The target is a cytoplasmic protein from Myxococcia.

Target sequence: MVVGVCQISLSLPGVTSLKAKRSIVRKVLDRTANRFNVSAAEVGHQDSHRQAVLGFAVVSGDRRHANAMLDSIASFVEGASDAVVMERSTELVSMGDLGGWVD

Starting nanobody, numbered sequentially: QVQLVESGGGLVQPGGSLRLSCAASGFTFSTSVMTWVRQAPGKGPEWIAVIFLVIVIHRTDSTKGRFTISRDNAKNTLYLQMTSLKPEDTALYYCAKSDSSRPGLFRRGPGTQVTVSS

Co-folded model of the target and the binder:
Amino acid sequence: MVVGVCQISLSLPGVTSLKAKRSIVRKVLDRTANRFNVSAAEVGHQDSHRQAVLGFAVVSGDRRHANAMLDSIASFVEGASDAVVMERSTELVSMGDLGGWVD
Amino acid sequence: QVQLVESGGGLVQPGGSLRLSCAASGFTFSTSVMTWVRQAPGKGPEWIAVIFLVIVIHRTDSTKGRFTISRDNAKNTLYLQMTSLKPEDTALYYCAKSDSSRPGLFRRGPGTQVTVSS
């Protein structure tokens, strides 16, 4: 089992209220979760109408497929609204047999 | 230096509850994938739950609905809330962090013992 995680930072130009921002973010998260087998949430800048951080997690049988899913999710998020992607970070965690510990 | 220290284990009766804590230091806790792993005597390690930010990614079927993973980034602390404990939950419980440099390797603490016995 591979867990792929992604954090996407967004800028929301022209958004002037927290209510408007939250409506946009909820729409992006819902559309992403409906299109992909992904867990998603707003994870940063909840108090800002100008910014948001979204977190995504996928589960796959292999690393290549997990990466491909995260790339597709990021592209979908970028096209889902007028929000501007400022930064993206990705990590893959192999959750197979726990054969090794690092001390 | 990465350090993880588990606490909150002990002897508890079946049906009881415990909350495990893991104090973390030496790395950026808030953006790390964190997990709880348990190992019963004579058995291999078992993934209990995985959390990224506020997103719970995985829960094992054997504890589903009874155990809840959470984190407090302000305190650099990972939690495992355990309820409806059963004798088969008796194990050494580890807090673990993935090693970003080596896929499939994990840094863990020394563990905290949970014993469920009447």
């Amino acid at each position: 089992m591979v867990v792929g995680v992604c954090q996407i930072s967004l800028s929301l130009p022209g958004v002037t209220s927290l209510k408007a921002k939250r409506s946009i973010v909820r729409k992006v998260l819902d559309r992403t979760a409906n299109r992909f087998n992904v867990s998603a949430a707003e994870v940063g800048h909840q108090d800002s109408h100008r910014q948001a951080v979204l977190g995504f997690a996928v589960v796959s049988g292999d690393r290549r497929h997990a990466n491909a899913m995260l790339d597709s999710i990021a592209s979908f998020v970028e096209g889902a609204s007028d929000a501007v992607v400022m930064e993206r970070s990705t990590e893959l965690v192999s959750m197979g047999d726990l054969g090794g510990w690092v001390d | 230096q990465v350090q993880l220290v588990e606490s909150g284990g002990g002897l508890v009766q079946p049906g009881g509850s415990l909350r495990l804590s893991c104090a973390a230091s030496g790395f950026t806790f808030s953006t790390s994938v964190m997990t709880w792993v348990r190992q019963a005597p004579g058995k291999g390690p078992e993934w209990i739950a995985v959390i990224f930010l506020v997103i719970v990614i995985h829960r094992t079927d054997s504890t589903k609905g009874r155990f809840t993973i959470s984190r407090d980034n302000a305190k650099n602390t990972l939690y495992l809330q355990m309820t409806s404990l059963k004798p088969e939950d008796t194990a050494l419980y580890y807090c673990a962090k993935s090693d970003s440099s080596r896929p499939g390797l994990f840094r863990r603490g020394p563990g905290t013992q949970v014993t469920v016995s009447s």

The structures and binding effects described here may be plausible, but all are computed rather than measured.

Q: The starting nanobody is the first parent. What do S98→D and D99→Y in its CDR3 do?

A: Predicted affinity holds about steady. D98 replaces a hydrogen bond to target E91 with a close approach of like charges, while Y99 settles against target V102. Cost and gain may cancel, and the parent stays.

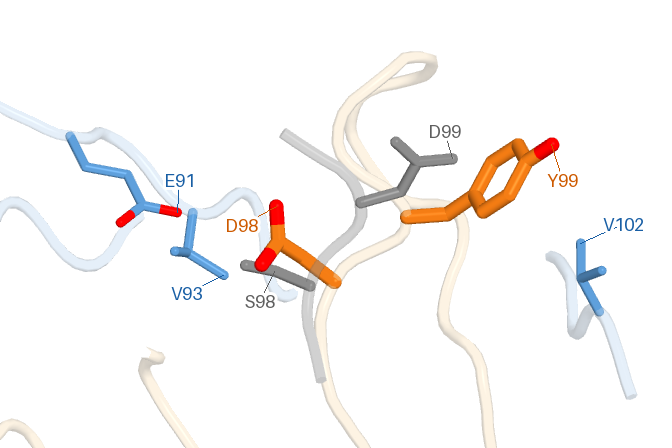
S98→D and D99→Y near target E91, V93 and V102, with old side chains gray, new ones orange and target residues blue. Only one of the repeated predictions is pictured each time, with dashes for its possible hydrogen bonds; a bond that most other predictions lack is treated as absent in the text.

Q: What follows from H58→E in CDR2 with D99→K in CDR3?

A: The pair is computed to be roughly neutral and is not kept. E58 loses the histidine's contact with target M1, and K99, like the aspartate, only grazes target V102. Neither original side chain seems essential.

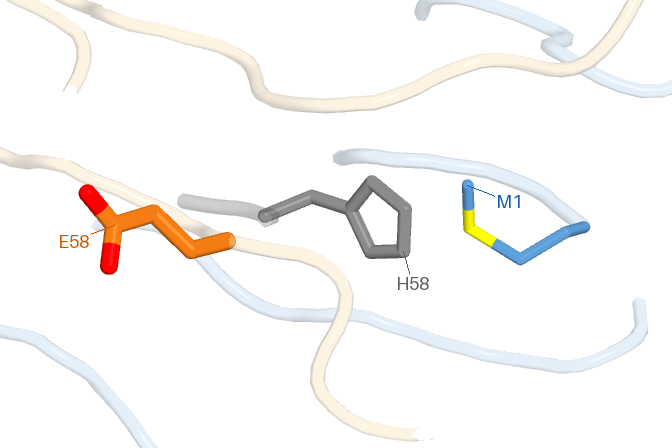
H58→E beside target M1.

Q: How does the nanobody fare with L53→P in CDR2 plus S98→G and R107→Y in CDR3?

A: Predicted affinity falls sharply. In the parent, L53 touches target Q7 and V43, while S98 and R107 hydrogen-bond to target E91 and the D103 backbone, respectively. The variant cannot be placed reliably, so loop disruption by proline or glycine is only a guess.

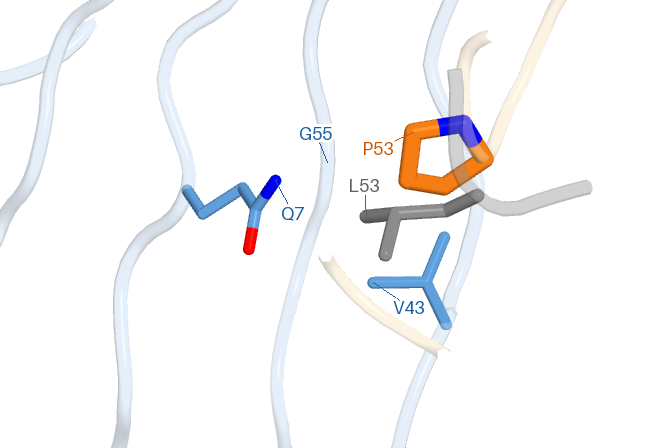
L53→P near target Q7, V43 and G55.

Q: What about F106→I and R107→V, neighbors in CDR3?

A: Little change in binding is expected, and the parent stays. I106 still meets target W101 but loses V93, M95, L98 and the backbone hydrogen bonds to G100 and V102. V107 makes no lasting contact. The contacts do not explain why such losses are tolerated.

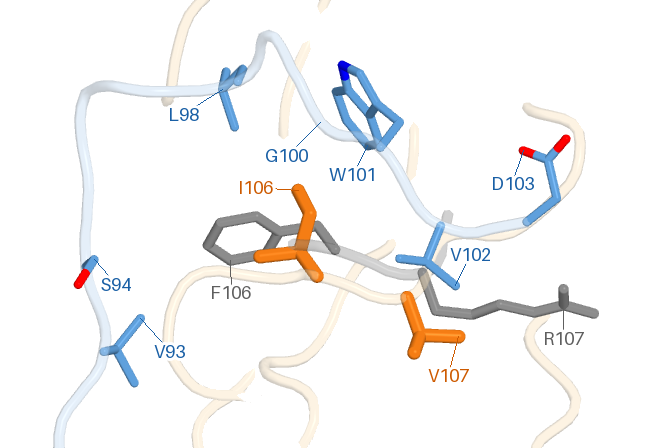
F106→I and R107→V near target V93, L98, W101 and V102.

Q: And F106→L with R107→Y at the same positions?

A: Predicted affinity again hardly moves, so neither is retained. L106 covers less of the target than phenylalanine but preserves both backbone hydrogen bonds, and Y107 lies against target V102. A new backbone bond from binder R108 to V102 may compensate.

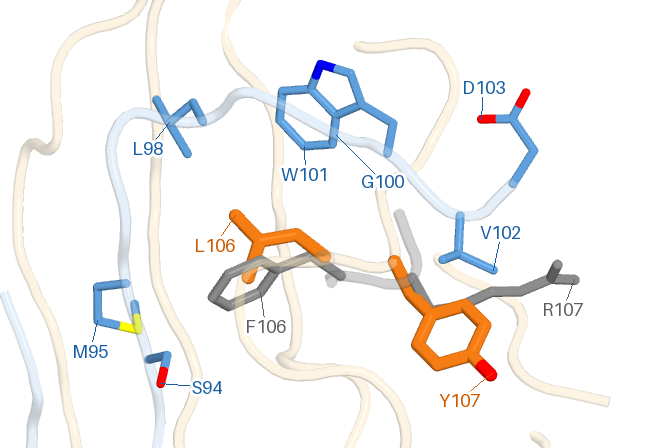
F106→L and R107→Y near target G100, W101 and V102.

Q: This step combines D99→I, L105→F and R107→K in CDR3. What results?

A: The set is expected neither to help nor to hurt, and is left behind. I99 meets target V102, F105 adds target G99, and K107 touches target D103 without the arginine's hydrogen bond. Extra contact with this loop seems insufficient by itself.

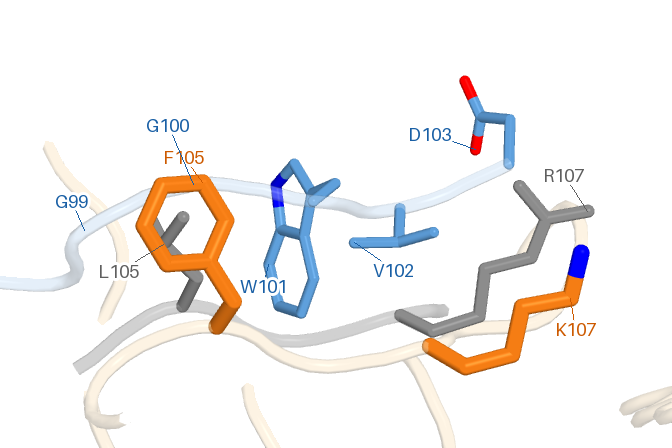
L105→F and R107→K along target G99 to D103.

Q: What happens with V33→M in CDR1 alongside S98→H and D99→L in CDR3?

A: These mutations are predicted to impair binding. The parent's V33 and S98 both rest on target V93, so larger replacements might crowd that spot. With no trustworthy model of the complex, the cause stays uncertain.

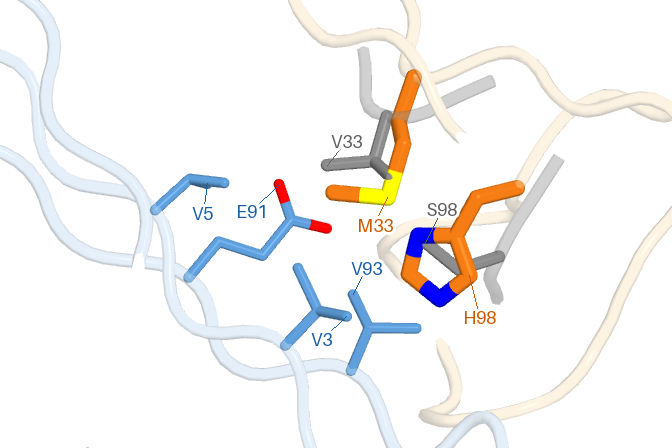
V33→M and S98→H near target V3, V5, E91 and V93.

Q: What is the effect of F52→W in CDR2 with L105→R and R107→Y in CDR3?

A: Predicted affinity rises, and this becomes the parent. W52 keeps target V5, C6 and Q7 and also reaches G55, while R105 and Y107 each give up some contact with the target's terminal loop. The broader ring plausibly covers the strands better, though this step does not isolate it.

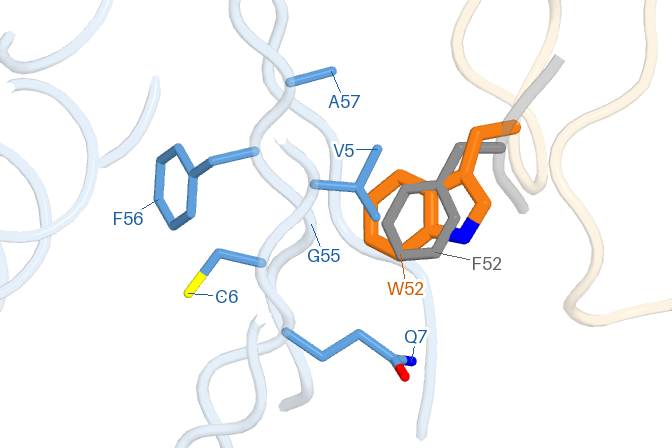
F52→W against target V5, C6, Q7 and G55.

Q: What do W52→V in CDR2 and R102→Q in CDR3 do to this parent?

A: They are computed to be strongly unfavorable. V52 touches target V3 and A57 instead of the patch that tryptophan covers, and Q102 only brushes target V102. Losing the aromatic surface is a likely cost, but losing the arginine may contribute.

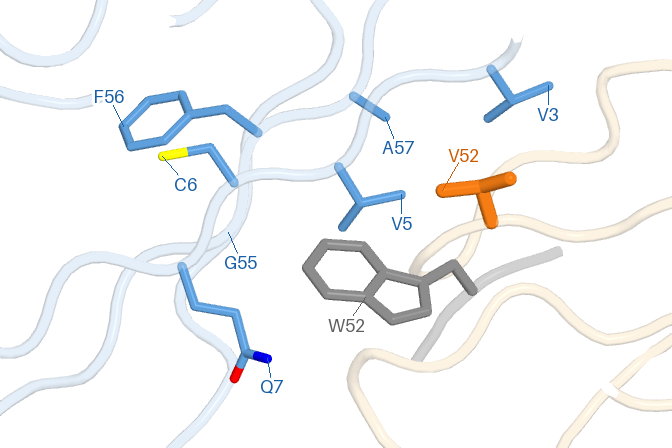
W52→V among target V3, V5, Q7 and A57.

Q: How do I55→S in CDR2 and R102→F in CDR3 compare with the parent?

A: The pair is expected to hurt badly. I55 nestles against target S39, A40, A41 and G55, whereas the small, polar serine finds no stable partner. F102 also loses target V102. The strand patch probably needs a substantial hydrophobic side chain, although either mutation could be responsible.

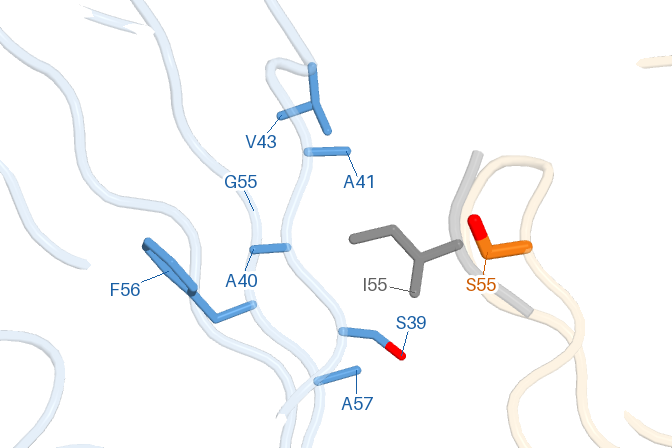
I55→S near target S39, A40, A41 and G55.

Q: What comes of V33→I in CDR1 and I57→L in CDR2?

A: Together they are predicted to improve binding, and both pass into the new parent. I33 adds target E91 to V5 and V93, and L57 adds target V59 to V3 and A57. Both remain aliphatic, so modest changes in length and branching may fit these valine-rich strands more closely.

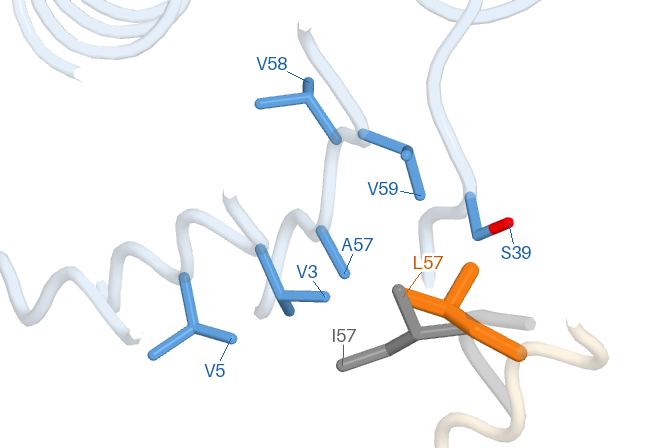
I57→L beside target V3, A57 and V59.

Q: Suppose CDR3 takes S98→M and R105→F. What changes?

A: Predicted binding is about the same, and the parent stays. M98 extends from target V93 to S94 and M95, while F105 trades target G100 for V102. Binder I33 and L57 lose target E91 and V3, respectively, perhaps offsetting the gain.

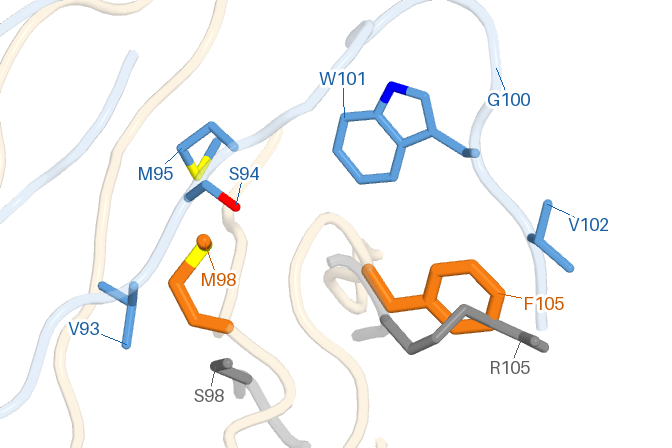
S98→M and R105→F near target V93, M95, G100 and V102.

Q: What if I33→V in CDR1 and W52→F in CDR2 restore the starting residues?

A: This is predicted to diminish binding. V33 no longer reaches target E91, and F52 lets go of target Q7 and G55. Binder S98 regains its hydrogen bond to E91, but apparently that cannot make up for the smaller side chains.

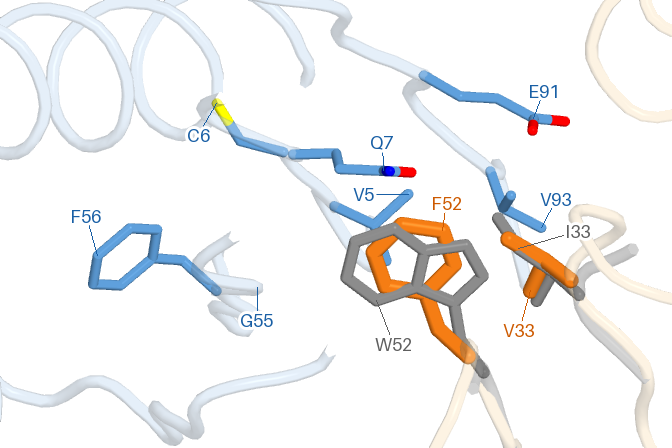
W52→F and I33→V near target V5, Q7, G55 and E91.

Q: How does the parent respond to I55→L in CDR2 and F106→W in CDR3?

A: The mutations are predicted to boost binding, giving a new parent. L55 spreads onto target S39, A40 and A57, and neighboring binder V56 gains a backbone hydrogen bond to S39. W106 keeps the phenylalanine's contacts and adds a hydrogen bond to the target's S94 backbone, presumably through its ring NH. Either site, or both, could supply the gain.

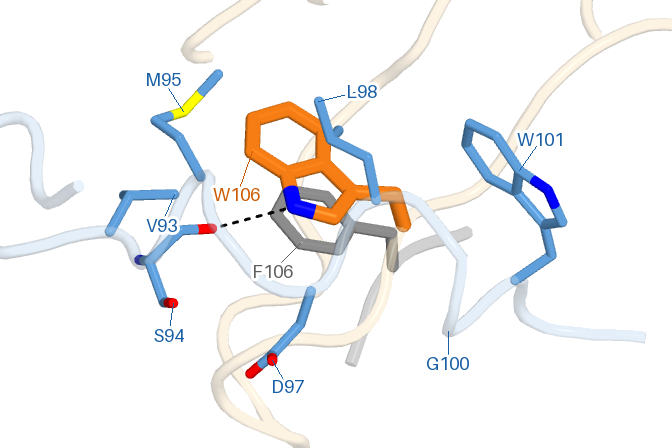
F106→W among target V93, S94, M95, L98 and W101.

Q: What is expected of V50→I in CDR2 with R102→F in CDR3?

A: Predicted affinity falls. I50 touches target V3 and M95 just as valine does, but F102 leaves target V102 and binder R105 leaves target G100. That points toward CDR3, without excluding crowding at position 50.

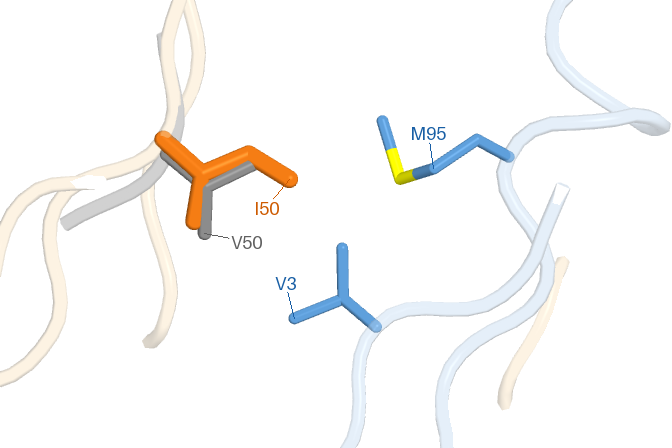
V50→I beside target V3 and M95.

Q: What do S100→T, R102→H and W106→Y do together in CDR3?

A: They are predicted to impair binding severely. T100, like serine, scarcely meets target E91, and H102 loses target V102. Y106 gives up target V93 and the hydrogen bonds to S94 and G100, bonding to the L98 backbone instead. Tyrosine may bridge strand and loop less well, though its share of the loss is unknown.

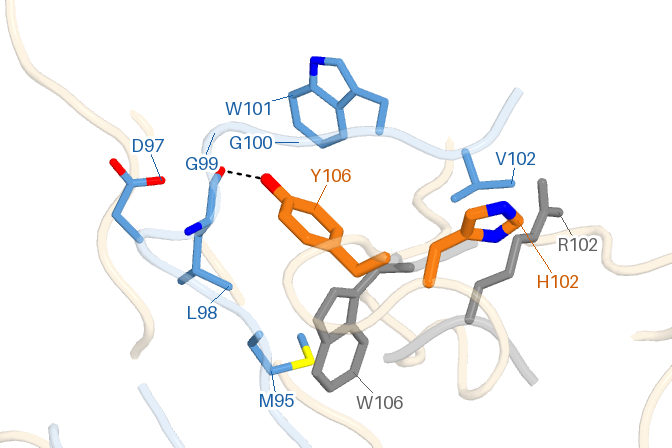
W106→Y and R102→H near target M95, L98, W101 and V102.

Q: What happens when CDR2 takes W52→F and L55→I?

A: Predicted affinity falls steeply, and the parent stays. F52 loses target C6, and I55 loses target A40, A41 and A57. Both replacements are still hydrophobic, which suggests that ring size, branching or both matter here.

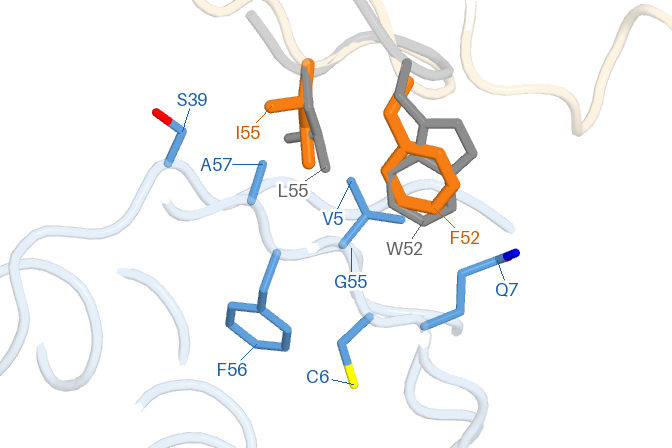
L55→I and W52→F near target C6, S39, G55 and A57.

The best design overall carries V33→I, F52→W, I55→L, I57→L, L105→R, F106→W and R107→Y, and is predicted to bind far better than the start.

Its sequence: QVQLVESGGGLVQPGGSLRLSCAASGFTFSTSIMTWVRQAPGKGPEWIAVIWLVLVLHRTDSTKGRFTISRDNAKNTLYLQMTSLKPEDTALYYCAKSDSSRPGRWYRGPGTQVTVSS

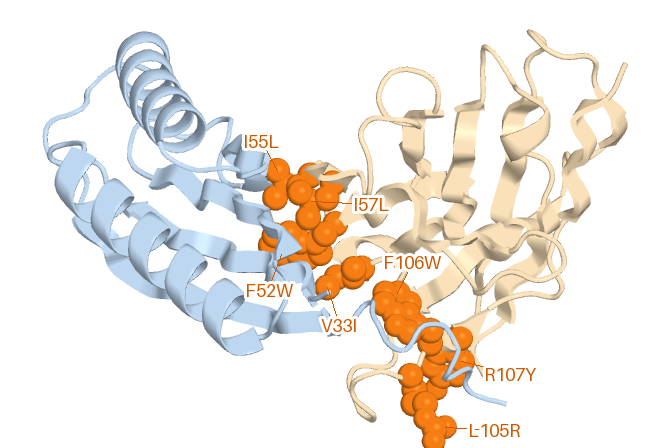
The final complex, with the target pale blue, the binder pale orange and side chains that differ from the start as orange spheres.

Against this target, the predictions favor close hydrophobic coverage of the strands and the terminal loop, although every preference is inferred from combined mutations. On the strands, they favor tryptophan at binder position 52 over target V5 to Q7, leucine at 55 against target S39 to A41 and G55 to A57, and aliphatic I33 and L57. Toward the loop, they favor W106, which touches target M95, L98 and W101 and hydrogen-bonds to the nearby backbone, with support from framework V37, P45 and W47.

Binder R102 looks worth keeping, since every variant replacing it is computed to be unfavorable, while 99, 105 and 107 appear more permissive. The predictions argue against smaller side chains at 52, a small polar one at 55 and, less certainly, proline at 53 or tyrosine at 106.